Side-chain replacements in an antibody Fv against a Micromonospora anti-sigma factor antagonist

The starting design was an antibody Fv that had no reliably predicted position on its target, an anti-sigma factor antagonist from Micromonospora. Every structure and every effect on binding described here came from a computational model, and none was measured.

Target sequence: MQLPTPGEGSGRVVLAPVGDLDIATVPGLERTLDEALGRVGLLEIVVDLSAVTFLDSTAVAALLRGAAEAVGRGATLRLIDPQPVVSRVLRITAVGRLLGLPDDHGDRPPGVADPAPWRR

Starting design: VH: QVQLVQSGAEVKKPGASVKVSCKASGYAFTFYFMHWVRQAPGQGLEWMGYILPLDRYTSYHQNFKDRVTMTRDTSISTAYMELSRLRSDDTAVYYCARLNFGQGKVLAFDIWGQGTTVTVSS VL: DIVMSQSPSSLSASVGDRVTITCKSSQSILNEPFGKNALAWYQQKPGKSPKLLIYWADKLESGVPDRFSGSGSGTDFTLTISSLQPEDFATYYCQQLKGTFTFGQGTKLEIK

Structure prediction before any mutation:
Amino acid sequence: MQLPTPGEGSGRVVLAPVGDLDIATVPGLERTLDEALGRVGLLEIVVDLSAVTFLDSTAVAALLRGAAEAVGRGATLRLIDPQPVVSRVLRITAVGRLLGLPDDHGDRPPGVADPAPWRR
Amino acid sequence: QVQLVQSGAEVKKPGASVKVSCKASGYAFTFYFMHWVRQAPGQGLEWMGYILPLDRYTSYHQNFKDRVTMTRDTSISTAYMELSRLRSDDTAVYYCARLNFGQGKVLAFDIWGQGTTVTVSS
Amino acid sequence: DIVMSQSPSSLSASVGDRVTITCKSSQSILNEPFGKNALAWYQQKPGKSPKLLIYWADKLESGVPDRFSGSGSGTDFTLTISSLQPEDFATYYCQQLKGTFTFGQGTKLEIK
Repeated sequence: MQLPTPGEGSGRVVLAPVGDLDIATVPGLERTLDEALGRVGLLEIVVDLSAVTFLDSTAVAALLRGAAEAVGRGATLRLIDPQPVVSRVLRITAVGRLLGLPDDHGDRPPGVADPAPWRR
Repeated sequence: QVQLVQSGAEVKKPGASVKVSCKASGYAFTFYFMHWVRQAPGQGLEWMGYILPLDRYTSYHQNFKDRVTMTRDTSISTAYMELSRLRSDDTAVYYCARLNFGQGKVLAFDIWGQGTTVTVSS
Repeated sequence: DIVMSQSPSSLSASVGDRVTITCKSSQSILNEPFGKNALAWYQQKPGKSPKLLIYWADKLESGVPDRFSGSGSGTDFTLTISSLQPEDFATYYCQQLKGTFTFGQGTKLEIK
């Protein structure tokens, strides 16, 4: 996982993790999120999922916590470009909508049964 | 329909503990932060902390962090708040509330439990 | 903690009146990417839990009558009831959601 380089004047930080995001790799994601959250003038954290091959519940929880902390600092966290398998899980669980991914064209309000396949 | 239903009123002595439950229905419980807020008689609302039910992550306000424990049971969509070493000024109504935090659309506690009255008296 | 100061602490008004309640934050609560303030308003009737009225300082929650409106900029925010109804007798709270989720101390609205 590469450390972000600050965009002077933009307040935008892009994180581009690679491979599986699971219990073994999430601590690295959490460290890079914490570093981004500590930046002066932070406006937005973008997590580019294009190189992410798997996302488990540990990784989803880390992203949700990072997003809540970003909002608490007057910023935001959003996800972009998930691969199909990751996109489907994020869509089914409605977590994609919470973190800025587009809906699947048939709005699915929160309140459907919780279909988290990685629930522990 | 989306709702939060809390356990019934409690009467406790100083030094005891209380555990309040909050059962969620009508939404994906594990993916929304659950907050706890209390209100002493005649007083305003005081934020206590939250839990993310997905992984049990918690964050507590510093005034409560040495006495409060927030937990949950995902199999029954229920969050819990336990407050220990009670004193008379812990007498309050305790609420659970869901944080709705959809990107750019909503940011608020949009669903509240009915409240649980806890009375601490000698 | 960001301190939220409401005024007045209480007020009395007649049905049909325009009512304004103010809330001041001790520092900015602006979410800069969205250009919106992280502020909510709640109504609480005696013996009941709070009910969301307004979010993002000026957005009306679904099912809330349009006589309620919110406004504000910087650190100064207002809740307005354009034509007071008997059912609006309640206590009103502002809340910031930028960090530690603090509430104003409340404004009790009594109908004459």

HC and LC mark residues of the binder's heavy and light chains, which are numbered sequentially along each chain and not by an antibody convention. The CDRs are the loops with which an antibody usually meets its target. Each mutant was made from the running best, initially the starting design, and compared with it.

The first mutant had tyrosine in place of HC Phe31, a CDR-H1 residue whose partners could not be assigned in the starting design. The calculation disfavored it. Tyrosine added only a hydroxyl to the ring, but the binder's placement remained uncertain, so no contact could explain the result.

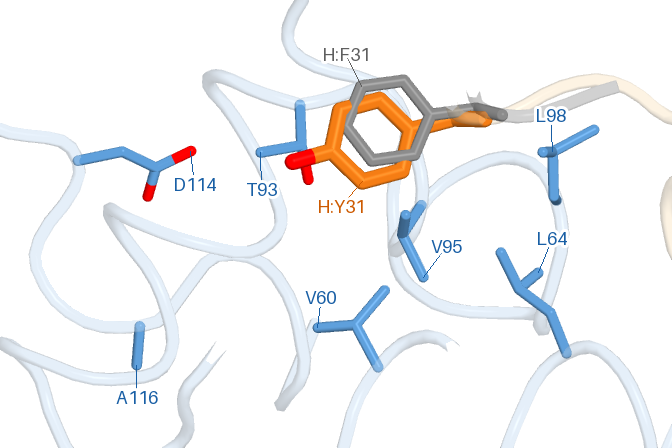
Tyrosine (orange) in place of HC Phe31 (gray), with target residues in blue, including Val60, Leu64, Thr93 and Val95. Here and below, any dashes link polar atoms that lie close in one sampled model; the discussion ignores those that don't recur across predictions.

The second mutant combined valine in place of HC Leu52, in CDR-H2, with alanine in place of LC Leu97, in CDR-L3. Neither leucine had assignable contacts. The pair was disfavored, and the binder still found no definite position. Both replacements removed nonpolar surface, but their effects could not be separated.

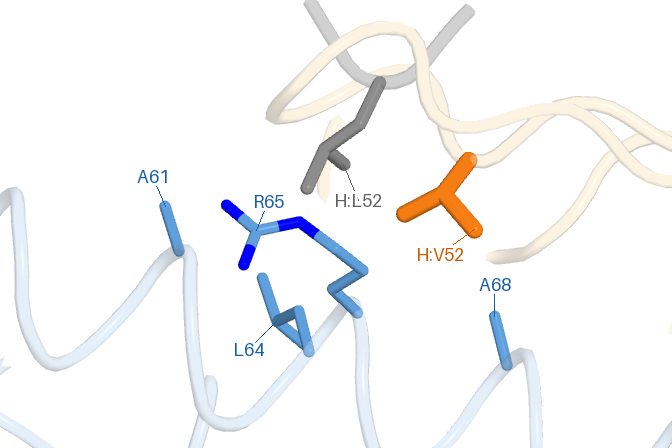
Valine in place of HC Leu52, with target Ala61, Leu64, Arg65 and Ala68.

Next came lysine in place of HC Phe31, together with proline in place of LC Glu32 in CDR-L1, again with no known partners for the old residues. This mutant was disfavored by the calculation. It made the binder more positive and constrained a loop backbone, but without a dependable structure neither change could be blamed.

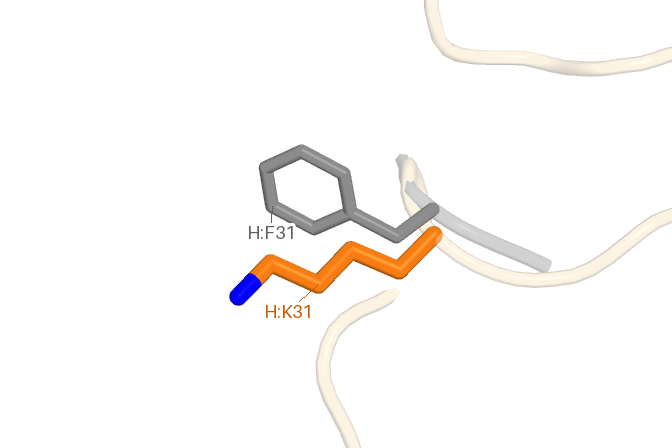
Lysine in place of HC Phe31, with the old binder overlaid on the new pose and no target residue near enough to draw.

Glutamine in place of HC Asp55 removed a negative charge from CDR-H2, at a position whose contacts were also undefined. The calculation disfavored the replacement, leaving the starting design as the running best. The modelled complex was again too uncertain to supply a reason.

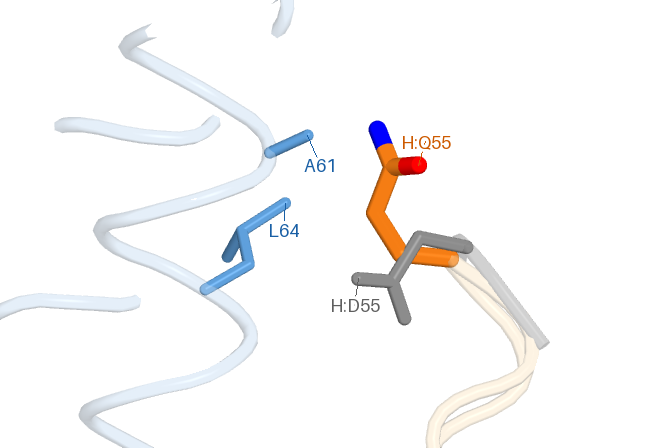
Glutamine in place of HC Asp55, with the old binder overlaid on the new pose beside target Ala61 and Leu64.

Isoleucine in place of LC Asn31 exchanged a polar CDR-L1 side chain, with no assignable partner, for a branched hydrocarbon. This mutant was strongly favored and became the running best. The binder now had a defined position, with LC Ile31 resting against target Val71 and Gly74. That nonpolar patch probably suited isoleucine better than an amide, which gives up hydrogen bonds to water when buried.

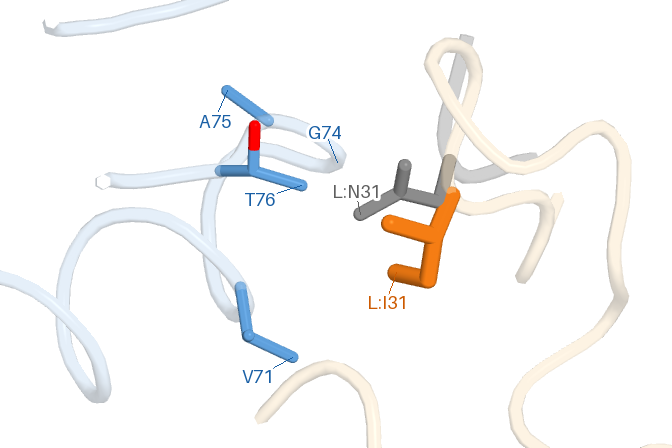
Isoleucine in place of LC Asn31, with target Val71, Gly74, Ala75 and Thr76.

With LC Ile31 carried forward, the next mutant had leucine in place of LC Pro33, which lay against target Ala75 and Thr76. It was disfavored by the calculation. The leucine met target Glu44 instead, while HC Leu54 gained contact with target Ser57 and HC Phe101 lost target Val71. Trading the proline's fit for a charged neighbor may have been a poor exchange for a hydrophobic residue.

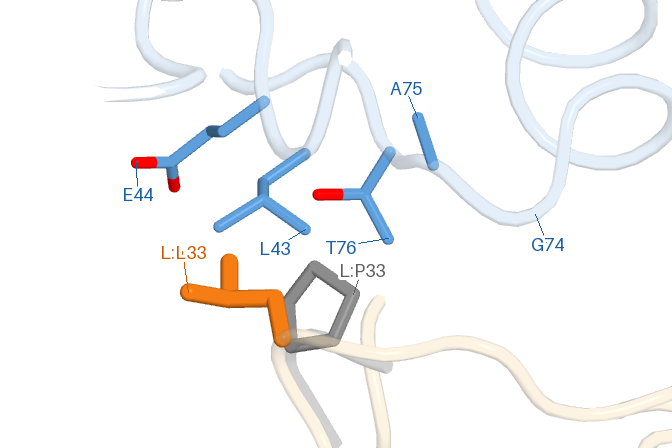
Leucine in place of LC Pro33, with target Leu43, Glu44, Ala75 and Thr76.

Threonine was then put in place of HC Phe31, whose ring in the running best sat among target Val60, Thr93 and Val95. The calculation strongly disfavored this mutant, and the binder could no longer be placed with confidence. A small, polar side chain probably could not cover the largely hydrophobic patch. Together with the earlier tyrosine mutant, this suggested a preference for a large, wholly nonpolar residue.

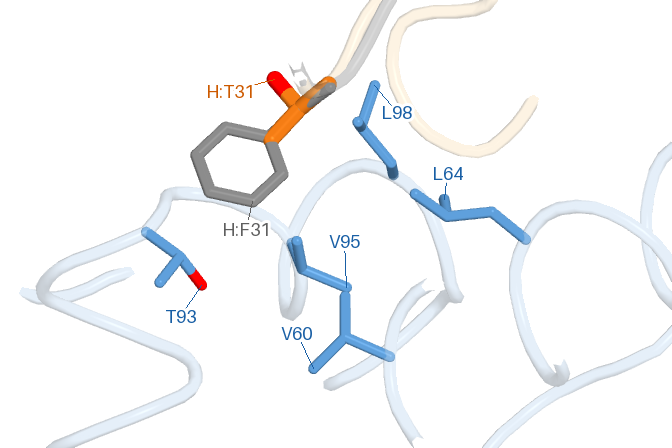
Threonine in place of HC Phe31, overlaid on the earlier design's pose with target Val60, Leu64, Thr93, Val95 and Leu98.

Another mutant had leucine in place of LC Lys98, a CDR-L3 residue that touched target Gly72 and Gly74 and made a main-chain hydrogen bond to the Gly72 backbone. It was strongly disfavored. Leucine still touched target Gly72 but lost both the hydrogen bond and the Gly74 contact. Since leucine has the same backbone groups as lysine, the side chain probably influenced how the loop sat.

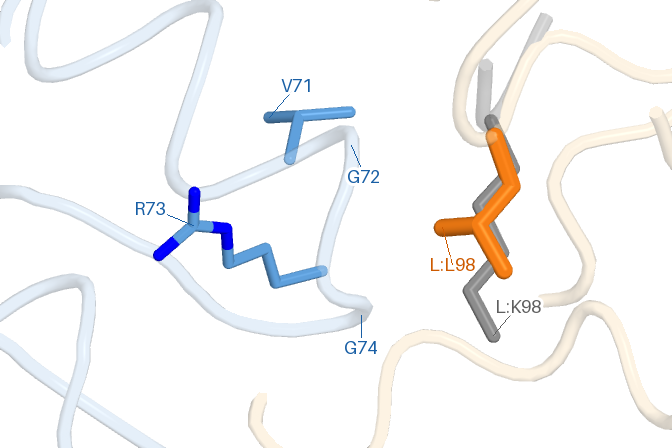
Leucine in place of LC Lys98, with target Val71, Gly72, Arg73 and Gly74.

Leucine in place of HC Tyr27 altered a CDR-H1 residue that only grazed target Asp114. The calculation disfavored it by a wide margin. The leucine had no consistent partner, and elsewhere HC Asp55 lost its salt bridge to target Arg65 and LC Lys98 lost contact with target Gly74. These distant losses suggested that the tyrosine supported the shape or orientation of the binding surface.

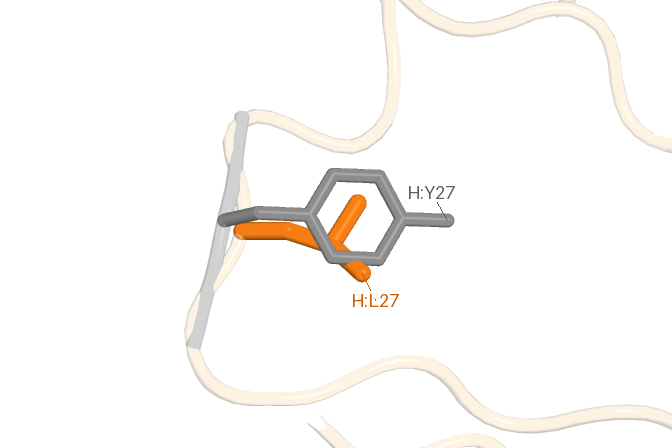
Leucine in place of HC Tyr27, with the old binder overlaid on the new pose and no target residue near enough to draw.

In CDR-H2, methionine was put in place of HC Leu52, which lay on a target helix at Ala61 and Leu64. The mutant was heavily disfavored by the calculation. The binder's position became uncertain, so no new contacts could be read. The site may have needed leucine's particular shape, which neither the longer, unbranched methionine nor the shorter valine tried earlier could reproduce.

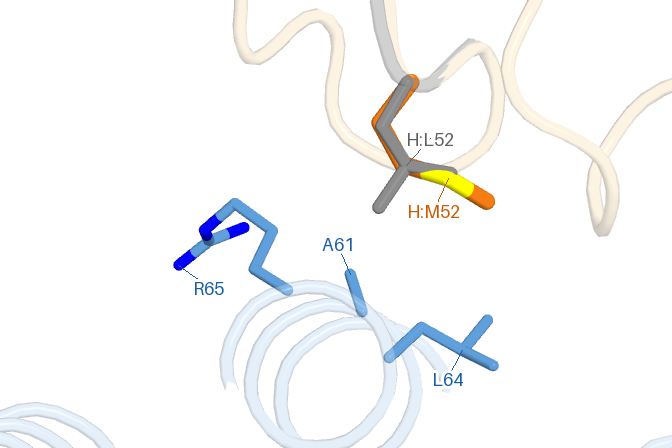
Methionine in place of HC Leu52, with target Ala61, Leu64 and Arg65.

The following mutant paired leucine in place of HC Tyr27 with glutamine in place of HC Tyr32, whose ring leaned on target Leu98. The combination was strongly disfavored. Neither new residue held a steady contact, the binder shifted, and LC Lys98 lost its backbone hydrogen bond to target Gly72. Uncovering target Leu98 may have added a penalty, but the HC Tyr27 replacement had already been costly alone.

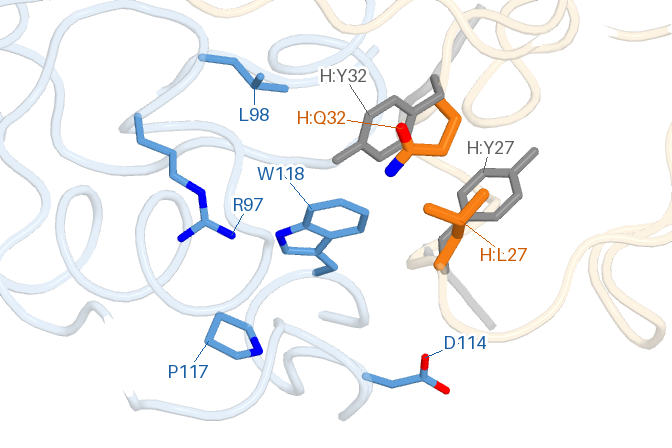
Glutamine in place of HC Tyr32 and leucine in place of HC Tyr27, with target Arg97, Leu98, Asp114 and Trp118.

Back in CDR-L1, arginine was tried in place of LC Phe34, which rested on target Thr76. The calculation disfavored the change. Arginine reached the same threonine, but HC Phe101 parted from target Val71 while HC Leu54 picked up target Ser57. The same exchange had accompanied leucine at LC position 33, hinting that both replacements nudged the binder into a less suitable fit.

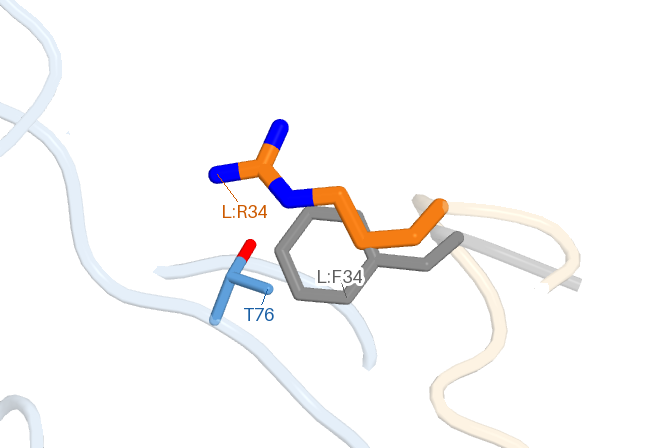
Arginine in place of LC Phe34, with target Thr76.

Both positions were then changed together, with asparagine in place of LC Pro33 and leucine in place of LC Phe34. The old residues had both touched target Thr76, and the proline also touched target Ala75. This mutant was favored by the calculation and became the running best. LC Asn33 lay against target Leu43 and hydrogen-bonded to target Thr76, which LC Leu34 also contacted. In addition, HC Phe31 gained target Leu64 and LC Ile31 gained target Ala75. An amide can partner a threonine in a way that leucine at LC position 33 could not, which may have helped, although neither replacement was tested alone.

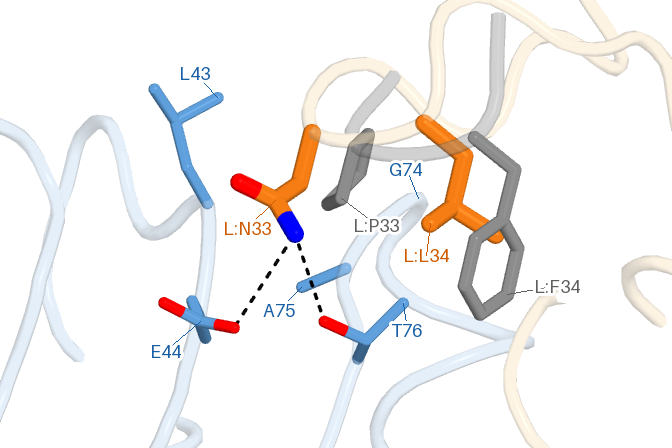
Asparagine in place of LC Pro33 and leucine in place of LC Phe34, with target Leu43, Glu44, Ala75 and Thr76.

On that background, tyrosine was put in place of LC Leu97, which made only glancing contact with target Val71. The calculation strongly disfavored it. Tyrosine engaged that valine just as faintly. HC Thr30 gained contact with target Asp114, but the newly acquired contacts of HC Phe31 and LC Ile31 disappeared, as did a backbone hydrogen bond between LC Glu32 and target Gly74. The larger side chain probably disturbed the neighboring loops.

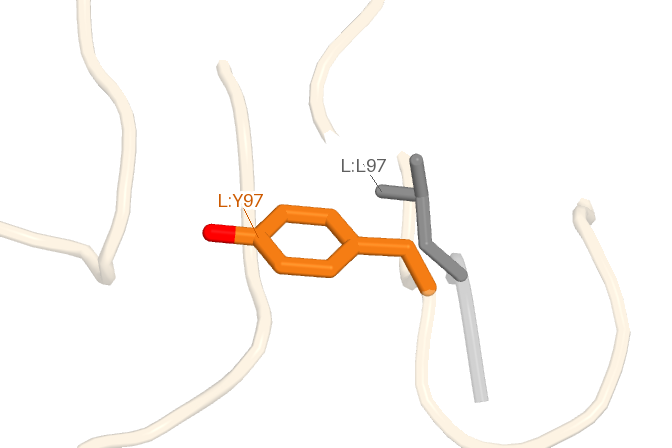
Tyrosine in place of LC Leu97, with no target residue near enough to draw.

In CDR-H3, proline was tried in place of HC Gln103, which touched target Leu99 and hydrogen-bonded to the backbone of target Leu77. The calculation was essentially indifferent, so glutamine stayed. Proline gave up the hydrogen bond but lay against both target Leu99 and Gly100, and the added packing may have offset the loss.

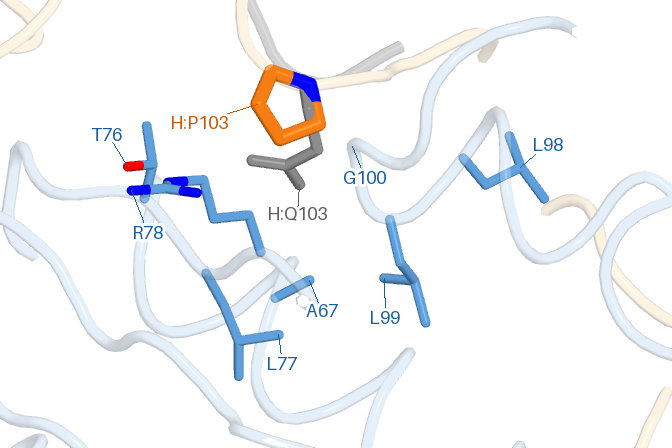
Proline in place of HC Gln103, with target residues including Leu77, Leu99 and Gly100.

Isoleucine in place of HC Gly102 added a side chain at a CDR-H3 position that had only brushed target Leu98. Favored by the calculation, this mutant became the running best. HC Ile102 packed against target Arg97 and Leu98, while HC Gln103 gained packing with target Leu77 and a backbone hydrogen bond to target Leu98. The isoleucine probably filled unused space, and it may also have steadied a loop that glycine had left flexible.

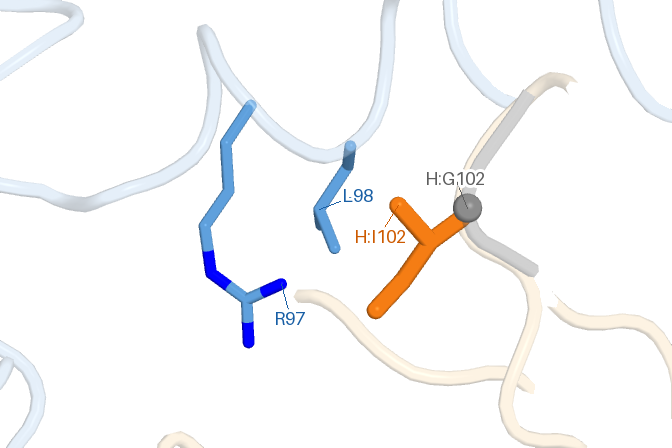
Isoleucine in place of HC Gly102, with target Arg97 and Leu98.

With HC Ile102 retained, histidine was put in place of HC Ala28, a CDR-H1 residue whose backbone hydrogen-bonded to that of target Val112. The mutant was neither clearly favored nor disfavored, and alanine was kept. Histidine lacked that bond and only skimmed target Thr93, Ala94, Asp114 and Pro115. These light contacts may have roughly compensated.

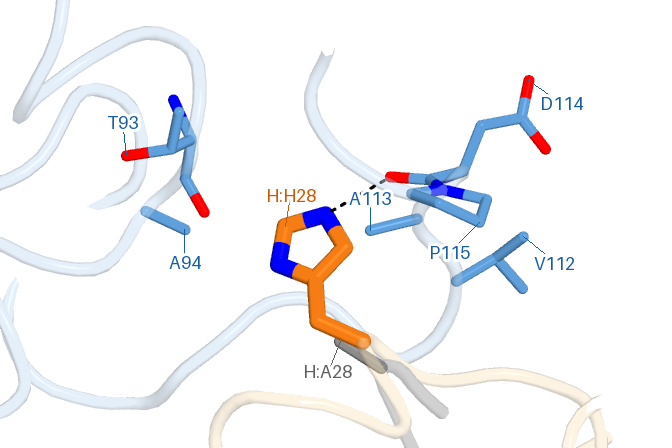
Histidine in place of HC Ala28, with target Thr93, Ala94, Val112, Asp114 and Pro115.

The best design of the series differed from the start by LC Ile31, LC Asn33, LC Leu34 and HC Ile102. The calculation strongly favored it over the starting design, and its interface was predicted with confidence.

Final design: VH: QVQLVQSGAEVKKPGASVKVSCKASGYAFTFYFMHWVRQAPGQGLEWMGYILPLDRYTSYHQNFKDRVTMTRDTSISTAYMELSRLRSDDTAVYYCARLNFIQGKVLAFDIWGQGTTVTVSS VL: DIVMSQSPSSLSASVGDRVTITCKSSQSILIENLGKNALAWYQQKPGKSPKLLIYWADKLESGVPDRFSGSGSGTDFTLTISSLQPEDFATYYCQQLKGTFTFGQGTKLEIK

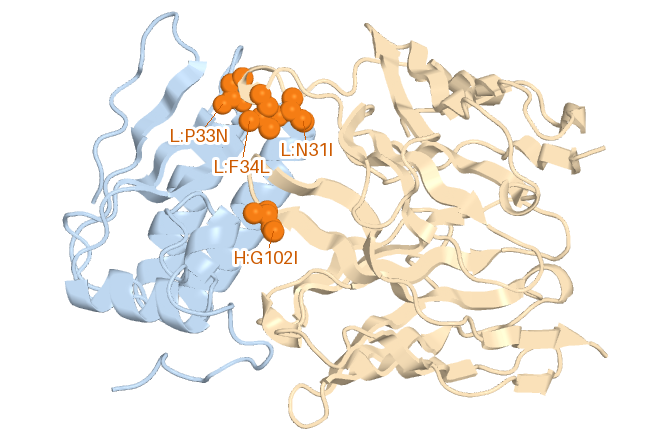
The whole final complex, with the target in pale blue, the binder in pale orange and the side chains that differ from the start as orange spheres.

Against this target, the predictions favor well-fitted nonpolar side chains over the helical surface from Val60 to Val71 and around Val95 and Leu98. On the heavy chain, that means phenylalanine at position 31, leucine at 52 and isoleucine at 102, with the rings of HC Tyr32, HC Phe33 and HC Phe101 covering more of the same surface. On the light chain, it means isoleucine at position 31 against target Val71 and Gly74, the replacement with the largest predicted gain.

Around that core, the predictions favor specific polar contacts: HC Asp55 opposite target Arg65, LC Asn33 together with LC Leu34 at target Thr76, and backbone hydrogen bonds from LC Glu32 and LC Lys98 to target Gly74 and Gly72. They tolerate histidine at HC position 28 and proline at HC position 103. They disfavor polar residues at HC position 31, methionine at HC position 52, leucine at LC position 33 or 98, and arginine at LC position 34. They also favor keeping HC Tyr27 and LC Leu97, which hardly reach the target but probably hold the contacting loops in place.